# Computed Mutations in a Minibinder Against an MmcQ/YjbR Family DNA-Binding Protein from Campylobacterota

Target sequence: MNLEQLENILNSKKGSTKEYPFGDDVAVFKVINKMFALVLWRELPLKINLKCLPTDAKIYREIYKCVKPGYHMNKKHWNTITIDDTIKDEIVIDMINESYHLVVCKLTKKEKNDLQHHI

Starting binder sequence: SEEVEKIRKILEEVIRELEADPDSFDDDEFRMLAGTLRDRVERMKSRGLSDEERRRLLEIFEEFLRDLRKIVPDYEGYGRFDEIFELLRQ

Predicted structure:
Amino acid sequence: MNLEQLENILNSKKGSTKEYPFGDDVAVFKVINKMFALVLWRELPLKINLKCLPTDAKIYREIYKCVKPGYHMNKKHWNTITIDDTIKDEIVIDMINESYHLVVCKLTKKEKNDLQHHI
Amino acid sequence: SEEVEKIRKILEEVIRELEADPDSFDDDEFRMLAGTLRDRVERMKSRGLSDEERRRLLEIFEEFLRDLRKIVPDYEGYGRFDEIFELLRQ
């Protein structure tokens, strides 16, 4: 999966915005102003920070060699995935969808309503 | 230097955003901000950080933290930014 393909997936999430709040080294994808993905786009292979349930995060780190504790993130709730040959694109997409879902689940009722009417 | 100016602009925009909405950054955003700033400083040091650049960065970070403490005085993770000062003083 290349950068263009990865960004197309991230941009397709409802209410997704791409921002650079920490400078140009990290592309940050937000939903209702909450981060759900951070792309280290200068890295080869690409790296992405994704939110995860703490128990799933531990399991993924054991199963996938390319999954490490979240770089510059709360390591209980975030993983960094190196998008290399050791992980299938469909697994990365599932992790993106999980991260997006976790962030949306914690939005307030008003924020969820705003997201529902975003389109 | 170009790198010093990039850091200054990042921090000015962060302050502007927080002035408009103090809740726009949560702990995750502050962690990433501190981490990316440290990474930038480490890269500058590896290429040779001049005395002028170090002085300018110290001034920029001091001003930033002074402003940040006014906007979000109750944030408990300020220690992450203190590490950057230590890195600059080495």

Every structure and outcome below is computed: each effect comes from scoring the interface in a predicted complex, and none has been tested by experiment.

## 1. E17K

The first variant changes E17, on the binder's helix 1, to lysine. In the starting design this glutamate sits close to the target's E19, so two negative charges face each other without a partner.

The mutation is expected to help, and the variant becomes the current lead. K17 settles into no steady contact of its own. Elsewhere, binder E29 gains a salt bridge with target K30, while binder R31 no longer packs against target M73. The likely reason for the gain is charge: lysine removes the repulsion near E19.

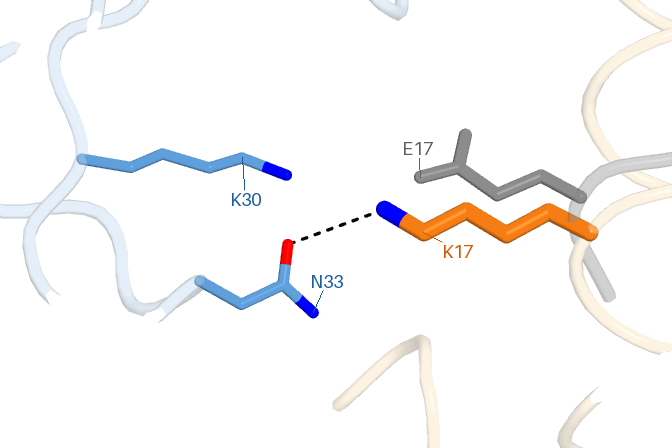
Close-up of E17K with target residues K30 and N33; the old side chain is gray, the new one orange and the target's residues blue. Each close-up shows one of several predicted models, with close polar atoms joined by dashes; the text counts only contacts that most of the models share.

## 2. S24E

S24 lies in the loop between the binder's first two helices, where its small side chain only grazes target N33. This variant replaces it with glutamate, which is longer and negatively charged.

The predicted effect is neutral, and the E17K variant remains the current lead. E24 does form a hydrogen bond to target N33, so the mutation adds a visible contact without a matching benefit. One polar contact here may simply be worth little, or be offset by costs that the contacts don't show.

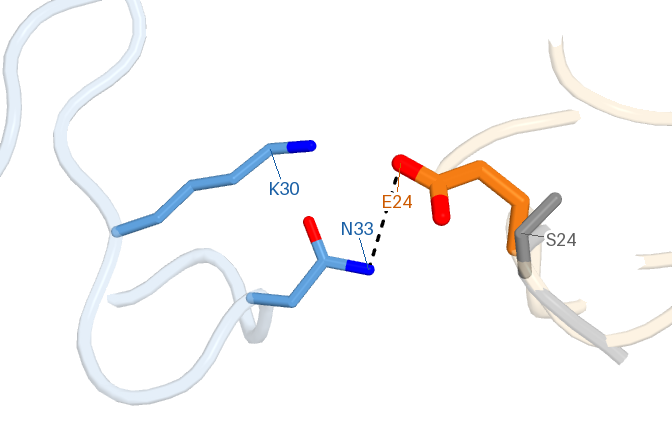
Close-up of S24E with target residues K30 and N33.

## 3. R40K

R40, on helix 2, forms salt bridges with two target acids, D24 and D25. The mutation to lysine keeps the positive charge but changes the group that carries it.

The calculation neither favors nor disfavors the swap, so the lead is unchanged. K40 keeps the salt bridge with target D25 and loses the one with D24. A plausible reading is that a positive charge near these acids matters more than the exact side chain bearing it.

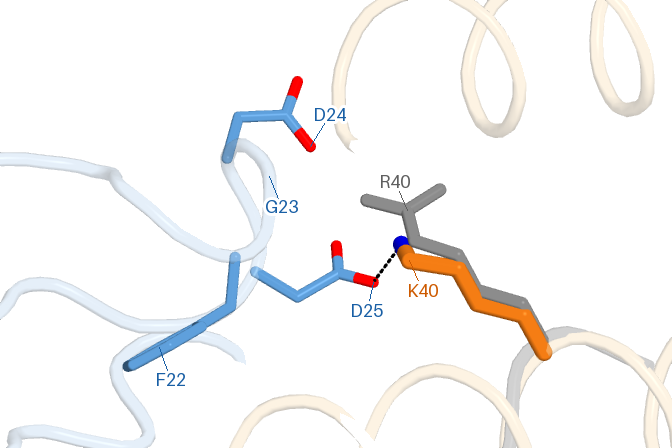
Close-up of R40K with target residues F22, G23, D24 and D25.

## 4. E29Y/T36V

Two helix 2 positions change together. E29 packs against target F22 and M35 and forms a salt bridge with target K30; it becomes tyrosine. T36, which packs against target F22, becomes valine.

The pair is disfavored by the calculation, and the current lead stands. Y29 still packs on F22 and M35 and adds target P21, but its salt bridge with K30 is gone. V36 keeps its contact with F22. Losing the charge pairing at position 29 may explain the drop, though the two mutations cannot be separated here.

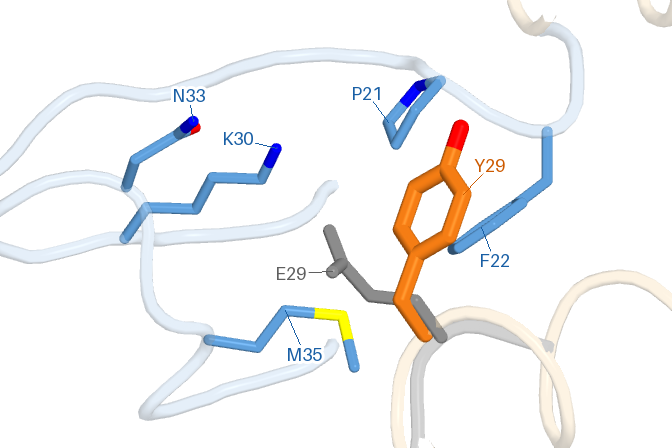
Close-up of E29Y with target residues P21, F22, K30, N33 and M35.

## 5. D39Q

D39, on helix 2, makes hydrogen bonds to target Y71 and H72 and also packs against H72. Glutamine replaces its acidic group with a neutral amide on a slightly longer side chain.

This mutation is expected to hurt, and it is not carried forward. Q39 comes only marginally near Y71 and H72, and both hydrogen bonds disappear. Glutamine can hydrogen-bond in principle, so the loss probably reflects its different length or its missing negative charge.

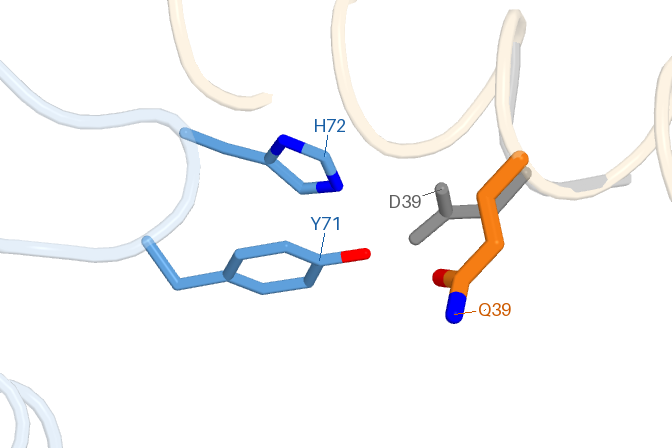
Close-up of D39Q with target residues Y71 and H72.

## 6. E29S/M32V

Position 29 is tried again, now together with M32, its neighbor on helix 2. E29 packs on target F22 and M35 and pairs with K30; M32 packs against target F22, V26, L38 and M73. The mutations shorten both side chains, to serine and valine.

The predicted effect is negative, leaving the lead in place. S29 reaches only F22, and V32 loses its contact with V26. Binder D28 also stops packing on target M73, and binder T36 on target F22. Smaller side chains plausibly leave this surface less well filled, but the share due to each mutation is unknown.

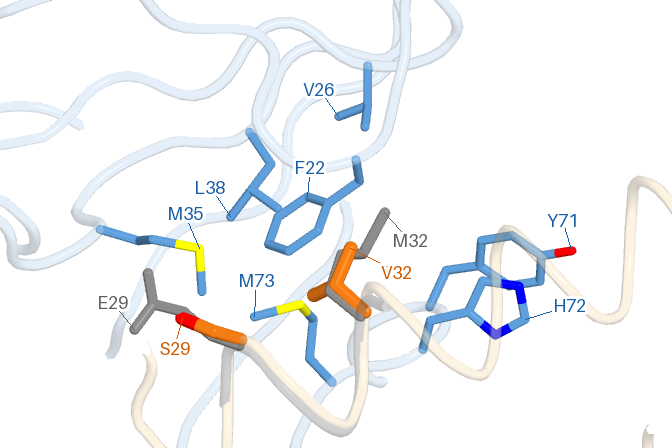
Close-up of M32V and E29S with target residues F22, V26, M35, L38, Y71, H72 and M73.

## 7. F25L

F25 sits in the loop just before helix 2 and, in the current lead, makes only slight contact with target F22. Leucine is also hydrophobic, but smaller and not aromatic.

The calculation sees essentially no difference, and the lead is kept. L25 has no steady contact with the target at all. Since the phenylalanine was contributing so little contact, there was probably not much to lose.

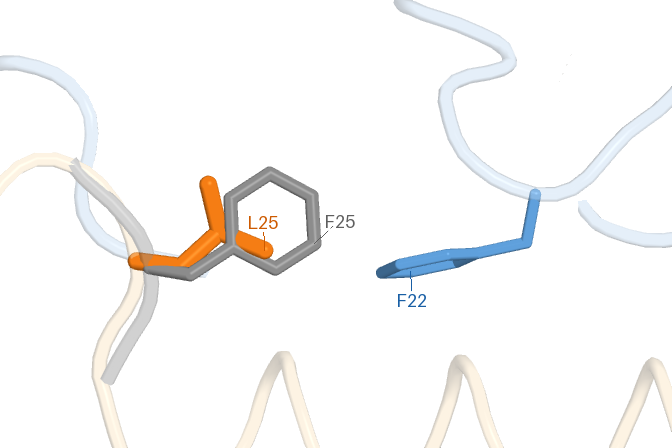
Close-up of F25L with target residue F22.

## 8. R31K/G35N

This variant changes two more helix 2 positions. R31 packs on target N74, and lysine preserves its positive charge. G35 has no side chain, and its backbone makes a hydrogen bond to target H72; asparagine adds a polar side chain there.

The pair is strongly disfavored by the calculation, so neither mutation is adopted. K31 packs on M73 instead of N74. The N35 side chain hydrogen-bonds to the backbone of H72 and packs on that residue, but the original bond from the binder's backbone is lost. So are D28's packing on M73, D39's packing on H72 and the E29 salt bridge with K30. Added bulk at position 35 may disturb the surrounding contacts, though R31K could be equally responsible.

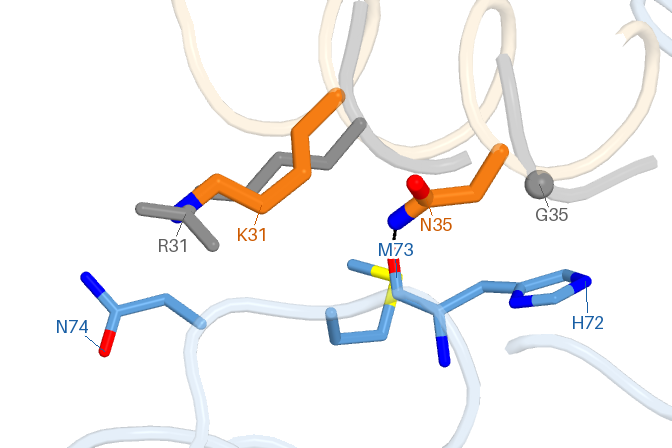
Close-up of R31K and G35N with target residues H72, M73 and N74.

## 9. D28S

D28, on helix 2, packs against target M73 and W78 and hydrogen-bonds to W78. Serine is smaller and uncharged.

The mutation is expected to hurt, and the current lead survives. S28 has only faint contact with target M35, M73 and W78, and the hydrogen bond is absent. Binder D39 also loses its packing on H72, and binder R40 its salt bridge with D25. The simplest inference is that serine is too short to replace what the aspartate does.

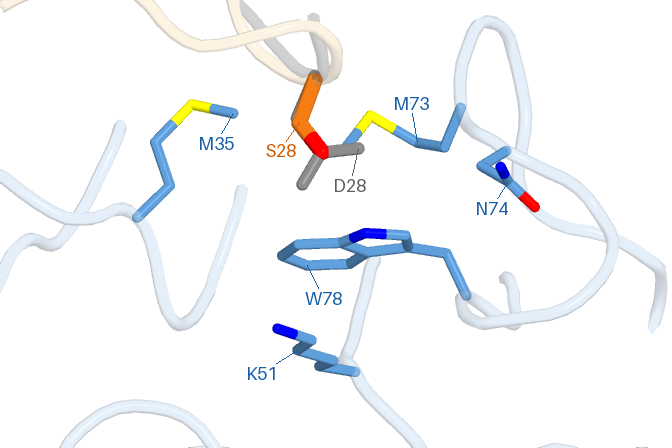
Close-up of D28S with target residues M35, K51, M73, N74 and W78.

## 10. E13D

E13 is on helix 1 and has no steady contact with the target. Aspartate keeps the negative charge on a side chain one carbon shorter.

The predicted effect is negligible, and the lead does not change. D13 also touches nothing on the target, which fits the flat result. The salt bridge between binder E29 and target K30 is missing from this model, a caution against treating that contact alone as decisive.

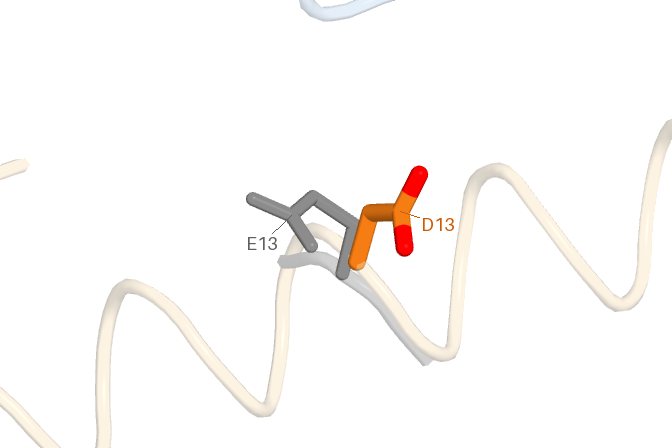
Close-up of E13D, with no target residue close enough to be drawn.

## 11. D28L/R31T

D28 returns, this time paired with R31. The aspartate packs on target M73 and W78 and hydrogen-bonds to W78; the arginine packs on target N74. They become leucine and threonine, so both charges are removed.

A large negative effect is predicted, and the lead stays as it was. L28 packs on M35, M73 and W78, a broader hydrophobic contact than before, but it cannot replace the hydrogen bond. T31 barely reaches H72, and binder M32 loses its packing on M73. The lost polar contact at position 28 is a likely contributor, with the change at 31 confounding it.

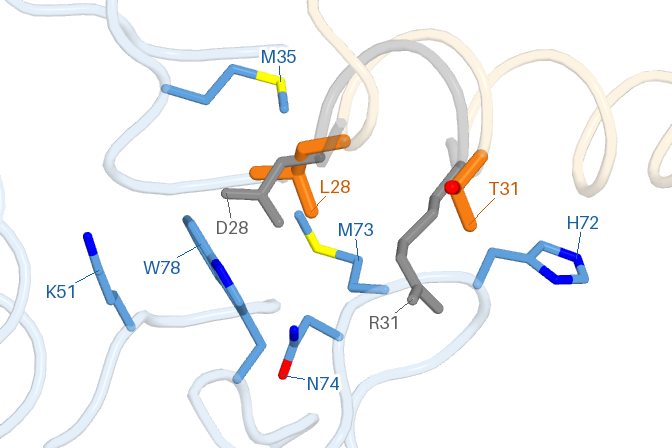
Close-up of D28L and R31T with target residues M35, K51, H72, M73, N74 and W78.

## 12. K17Q/R31Y

K17, introduced in the first variant, has no steady target contact in the current lead; here it becomes neutral glutamine. R31, which packs on target N74, becomes tyrosine, exchanging a positive charge for an aromatic ring.

The calculation disfavors this combination heavily, and it is set aside. Q17 only skims target K30, and Y31 lies loosely near H72, M73 and N74. Binder D26 gains a salt bridge with target K34, and the backbone of M32 a hydrogen bond with that of H72, yet E29 loses its salt bridge with K30. Both mutations remove a positive charge from the binder, which may matter, but their effects are entangled.

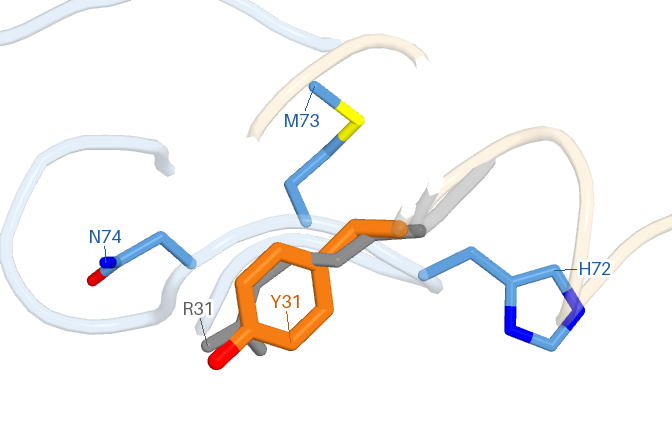
Close-up of R31Y with target residues H72, M73 and N74.

## 13. D28H

Histidine now replaces D28 on its own. The aspartate's contacts are the same as before: packing on target M73 and W78, plus a hydrogen bond to W78.

The mutation is expected to hurt badly, and the lead holds. H28 keeps both the hydrogen bond and the packing on W78 but no longer packs on M73. Elsewhere, D39 stops packing on H72 and R40 loses its salt bridge with D24. Because the bond to W78 survives, it cannot be the whole story at this position; the loss of aspartate's negative charge, common to all the replacements tried here, may also count.

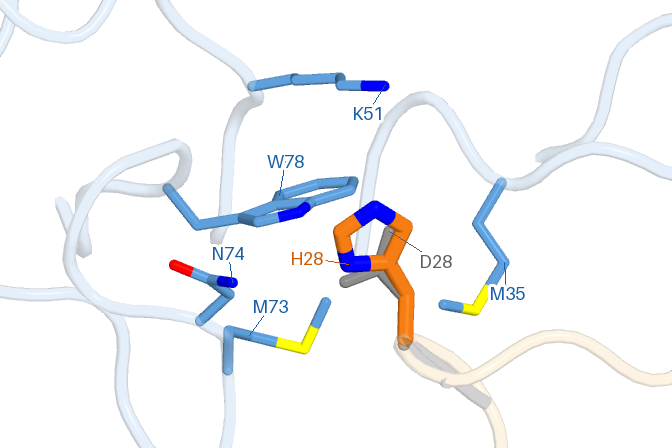
Close-up of D28H with target residues M35, K51, M73, N74 and W78.

## 14. S24A/M32F

This variant trims S24, which barely meets target N33, to alanine. It also enlarges M32, which packs on target F22, V26, L38 and M73, to phenylalanine.

The predicted effect is strongly negative, and the lead is retained. A24 has no steady contact. F32 keeps all of M32's contacts, adds packing on H72, and its backbone hydrogen-bonds with the backbone of H72. Binder I10, however, loses its packing on F22 and G23, and T36 its packing on F22. The larger ring may have displaced these neighbors, but the pairing with S24A leaves the cause open.

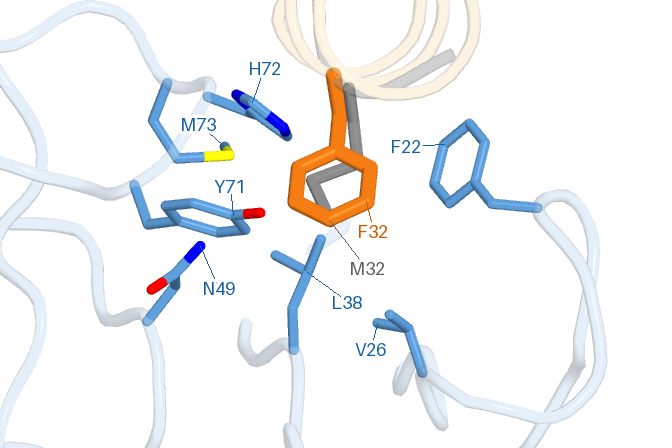
Close-up of M32F with target residues F22, V26, L38, N49, Y71, H72 and M73.

## 15. E29I

E29 is mutated alone here, to isoleucine. The glutamate packs on target F22 and M35 and forms a salt bridge with K30; isoleucine can offer only the hydrophobic part.

The calculation disfavors it by a wide margin, so E29 stays in the lead. I29 still packs on F22 and M35, but the salt bridge is gone. Binder R40 and R43 also lose salt bridges, with target D24 and D25 respectively. With the packing intact, the missing negative charge is the most natural explanation.

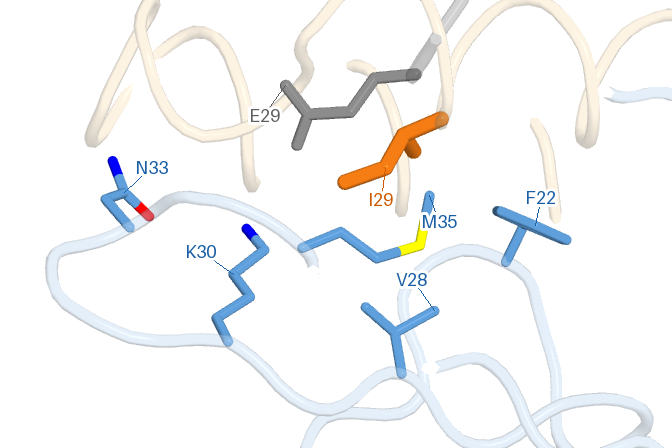
Close-up of E29I with target residues F22, V28, K30, N33 and M35.

## 16. L33I

L33, on helix 2, packs on target F22. Isoleucine has the same number of atoms and similar hydrophobicity, but it branches closer to the backbone.

The predicted effect is negative, and leucine is kept. I33 still packs on F22, so the listed contacts don't explain the decline. A difference in side-chain shape is the only obvious candidate.

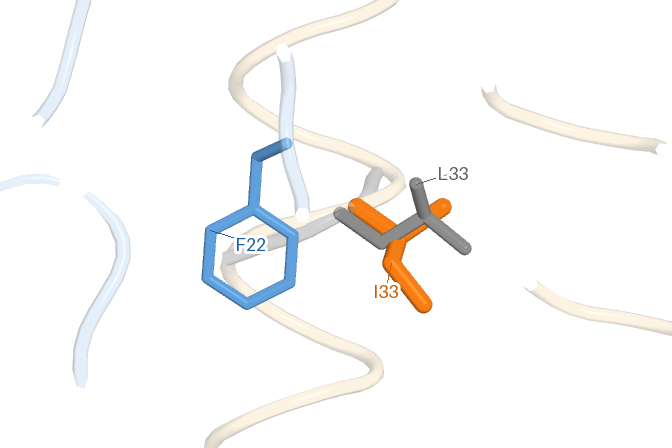
Close-up of L33I with target residue F22.

## 17. M32F/T36S

Phenylalanine is tried at position 32 again, now with a different partner. M32 packs on target F22, V26, L38 and M73. T36 packs on F22 and is shortened to serine.

This pair is favored by the calculation and becomes the current lead, carrying E17K along with it. F32 retains M32's contacts, adds packing on H72, and again forms a backbone-to-backbone hydrogen bond with H72. S36 makes only light contact with F22 and H72. The R40 side chain gains a hydrogen bond to the backbone of F22, while R40 and R43 lose salt bridges with D24 and D25. The larger aromatic surface at 32 is a plausible source of the gain, but neither mutation has been tested alone.

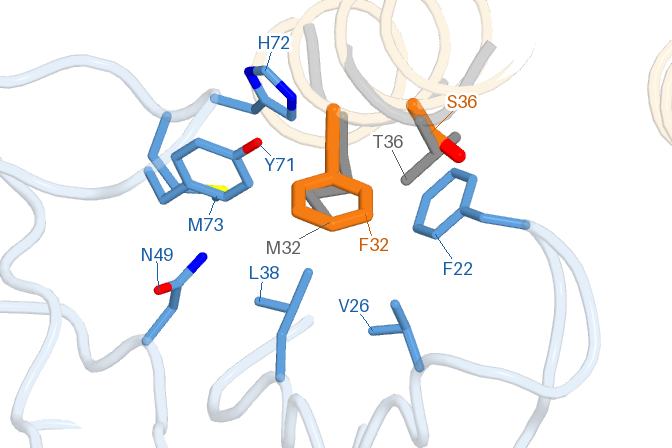
Close-up of M32F and T36S with target residues F22, V26, L38, N49, Y71, H72 and M73.

## 18. R31Y

Tyrosine at position 31 is now tested by itself, in the new lead. R31 packs on target N74.

The mutation is expected to be strongly harmful, and arginine remains. Y31 packs on H72 and M73, while R40 loses its hydrogen bond to the backbone of F22. The backbone of S24 switches its hydrogen bond from N33 to K30. More aromatic contact evidently does not compensate; the loss of arginine's positive charge is one possible reason, though its contacts show no charge pairing with the target.

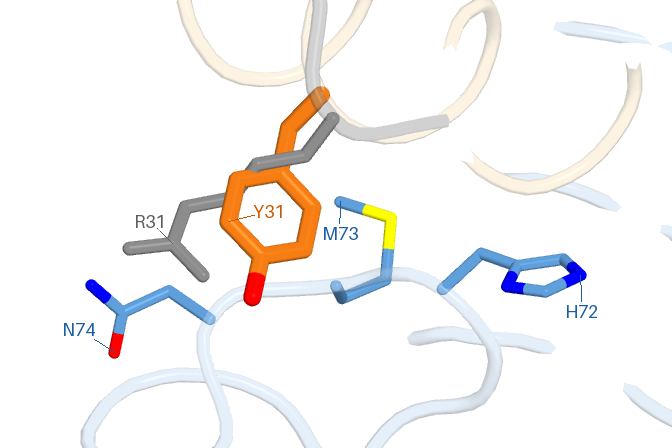
Close-up of R31Y with target residues H72, M73 and N74.

## 19. K17Q/L33F

In the current lead, K17 forms a salt bridge with target E19, and L33 packs on target F22. This variant makes them glutamine and phenylalanine.

The predicted effect is negative, and the lead stays. Q17 barely meets target P21, so the salt bridge is lost. F33 still packs on F22, as does binder F25, and R43 regains its salt bridge with D25. Losing the charge pairing at 17 is a reasonable explanation, but the bulkier residue at 33 may contribute.

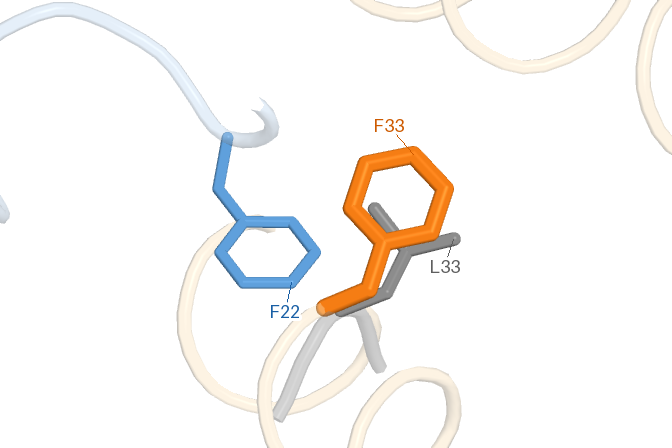
Close-up of L33F with target residue F22.

## The final design

The best design overall is the variant from trial 17, which carries E17K, M32F and T36S. It is predicted to be far better than the starting design.

Final binder sequence: SEEVEKIRKILEEVIRKLEADPDSFDDDEFRFLAGSLRDRVERMKSRGLSDEERRRLLEIFEEFLRDLRKIVPDYEGYGRFDEIFELLRQ

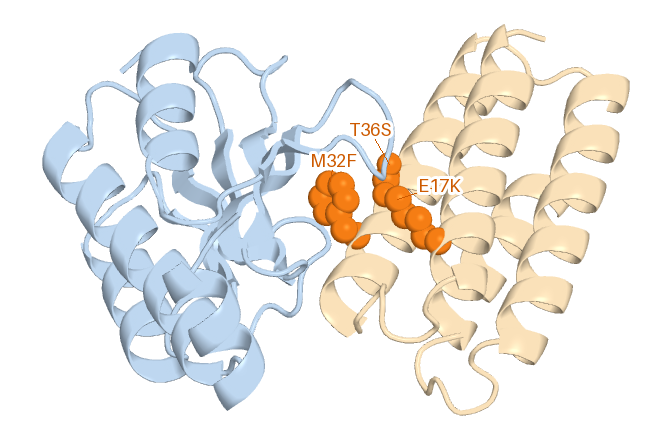
The whole final complex, with the target in pale blue, the binder in pale orange and the side chains that differ from the start shown as orange spheres.

## What this target wants from a binder

The predictions favor a second helix that combines a hydrophobic center with well-placed charges. Target F22 is the hub: binder I10, E29, F32 and L33 all pack on it. At position 32 a large hydrophobic side chain looks best. Phenylalanine fared well beside T36S and poorly beside S24A, so its benefit depends on context. Leucine is the safest choice at 33, since neither isoleucine nor, in a pair, phenylalanine improved on it.

Around that center, the calculation rewards acids at three positions. E29 packs on F22 and M35 while facing K30, and no replacement matched it. D28 serves M73 and W78, and serine, histidine and leucine all did worse, the last in a pair. D39 meets Y71 and H72, where glutamine fell short.

Positive charge suits the places where the target is acidic. Lysine at 17 relieves the clash with E19, and at 40 either arginine or lysine is tolerated near D24 and D25. R31 is best left alone: tyrosine was strongly disfavored even by itself, and lysine and threonine failed in pairs, for reasons the contacts leave unclear. Keeping G35 is prudent too, though its one replacement was tested only alongside R31K.

Positions 13, 24 and 25 offer little leverage, as single mutations there changed almost nothing. Above all, the predictions warn against trading a charged residue for extra greasy or aromatic contact at 28, 29 or 31, and against judging a mutation by its new contacts alone.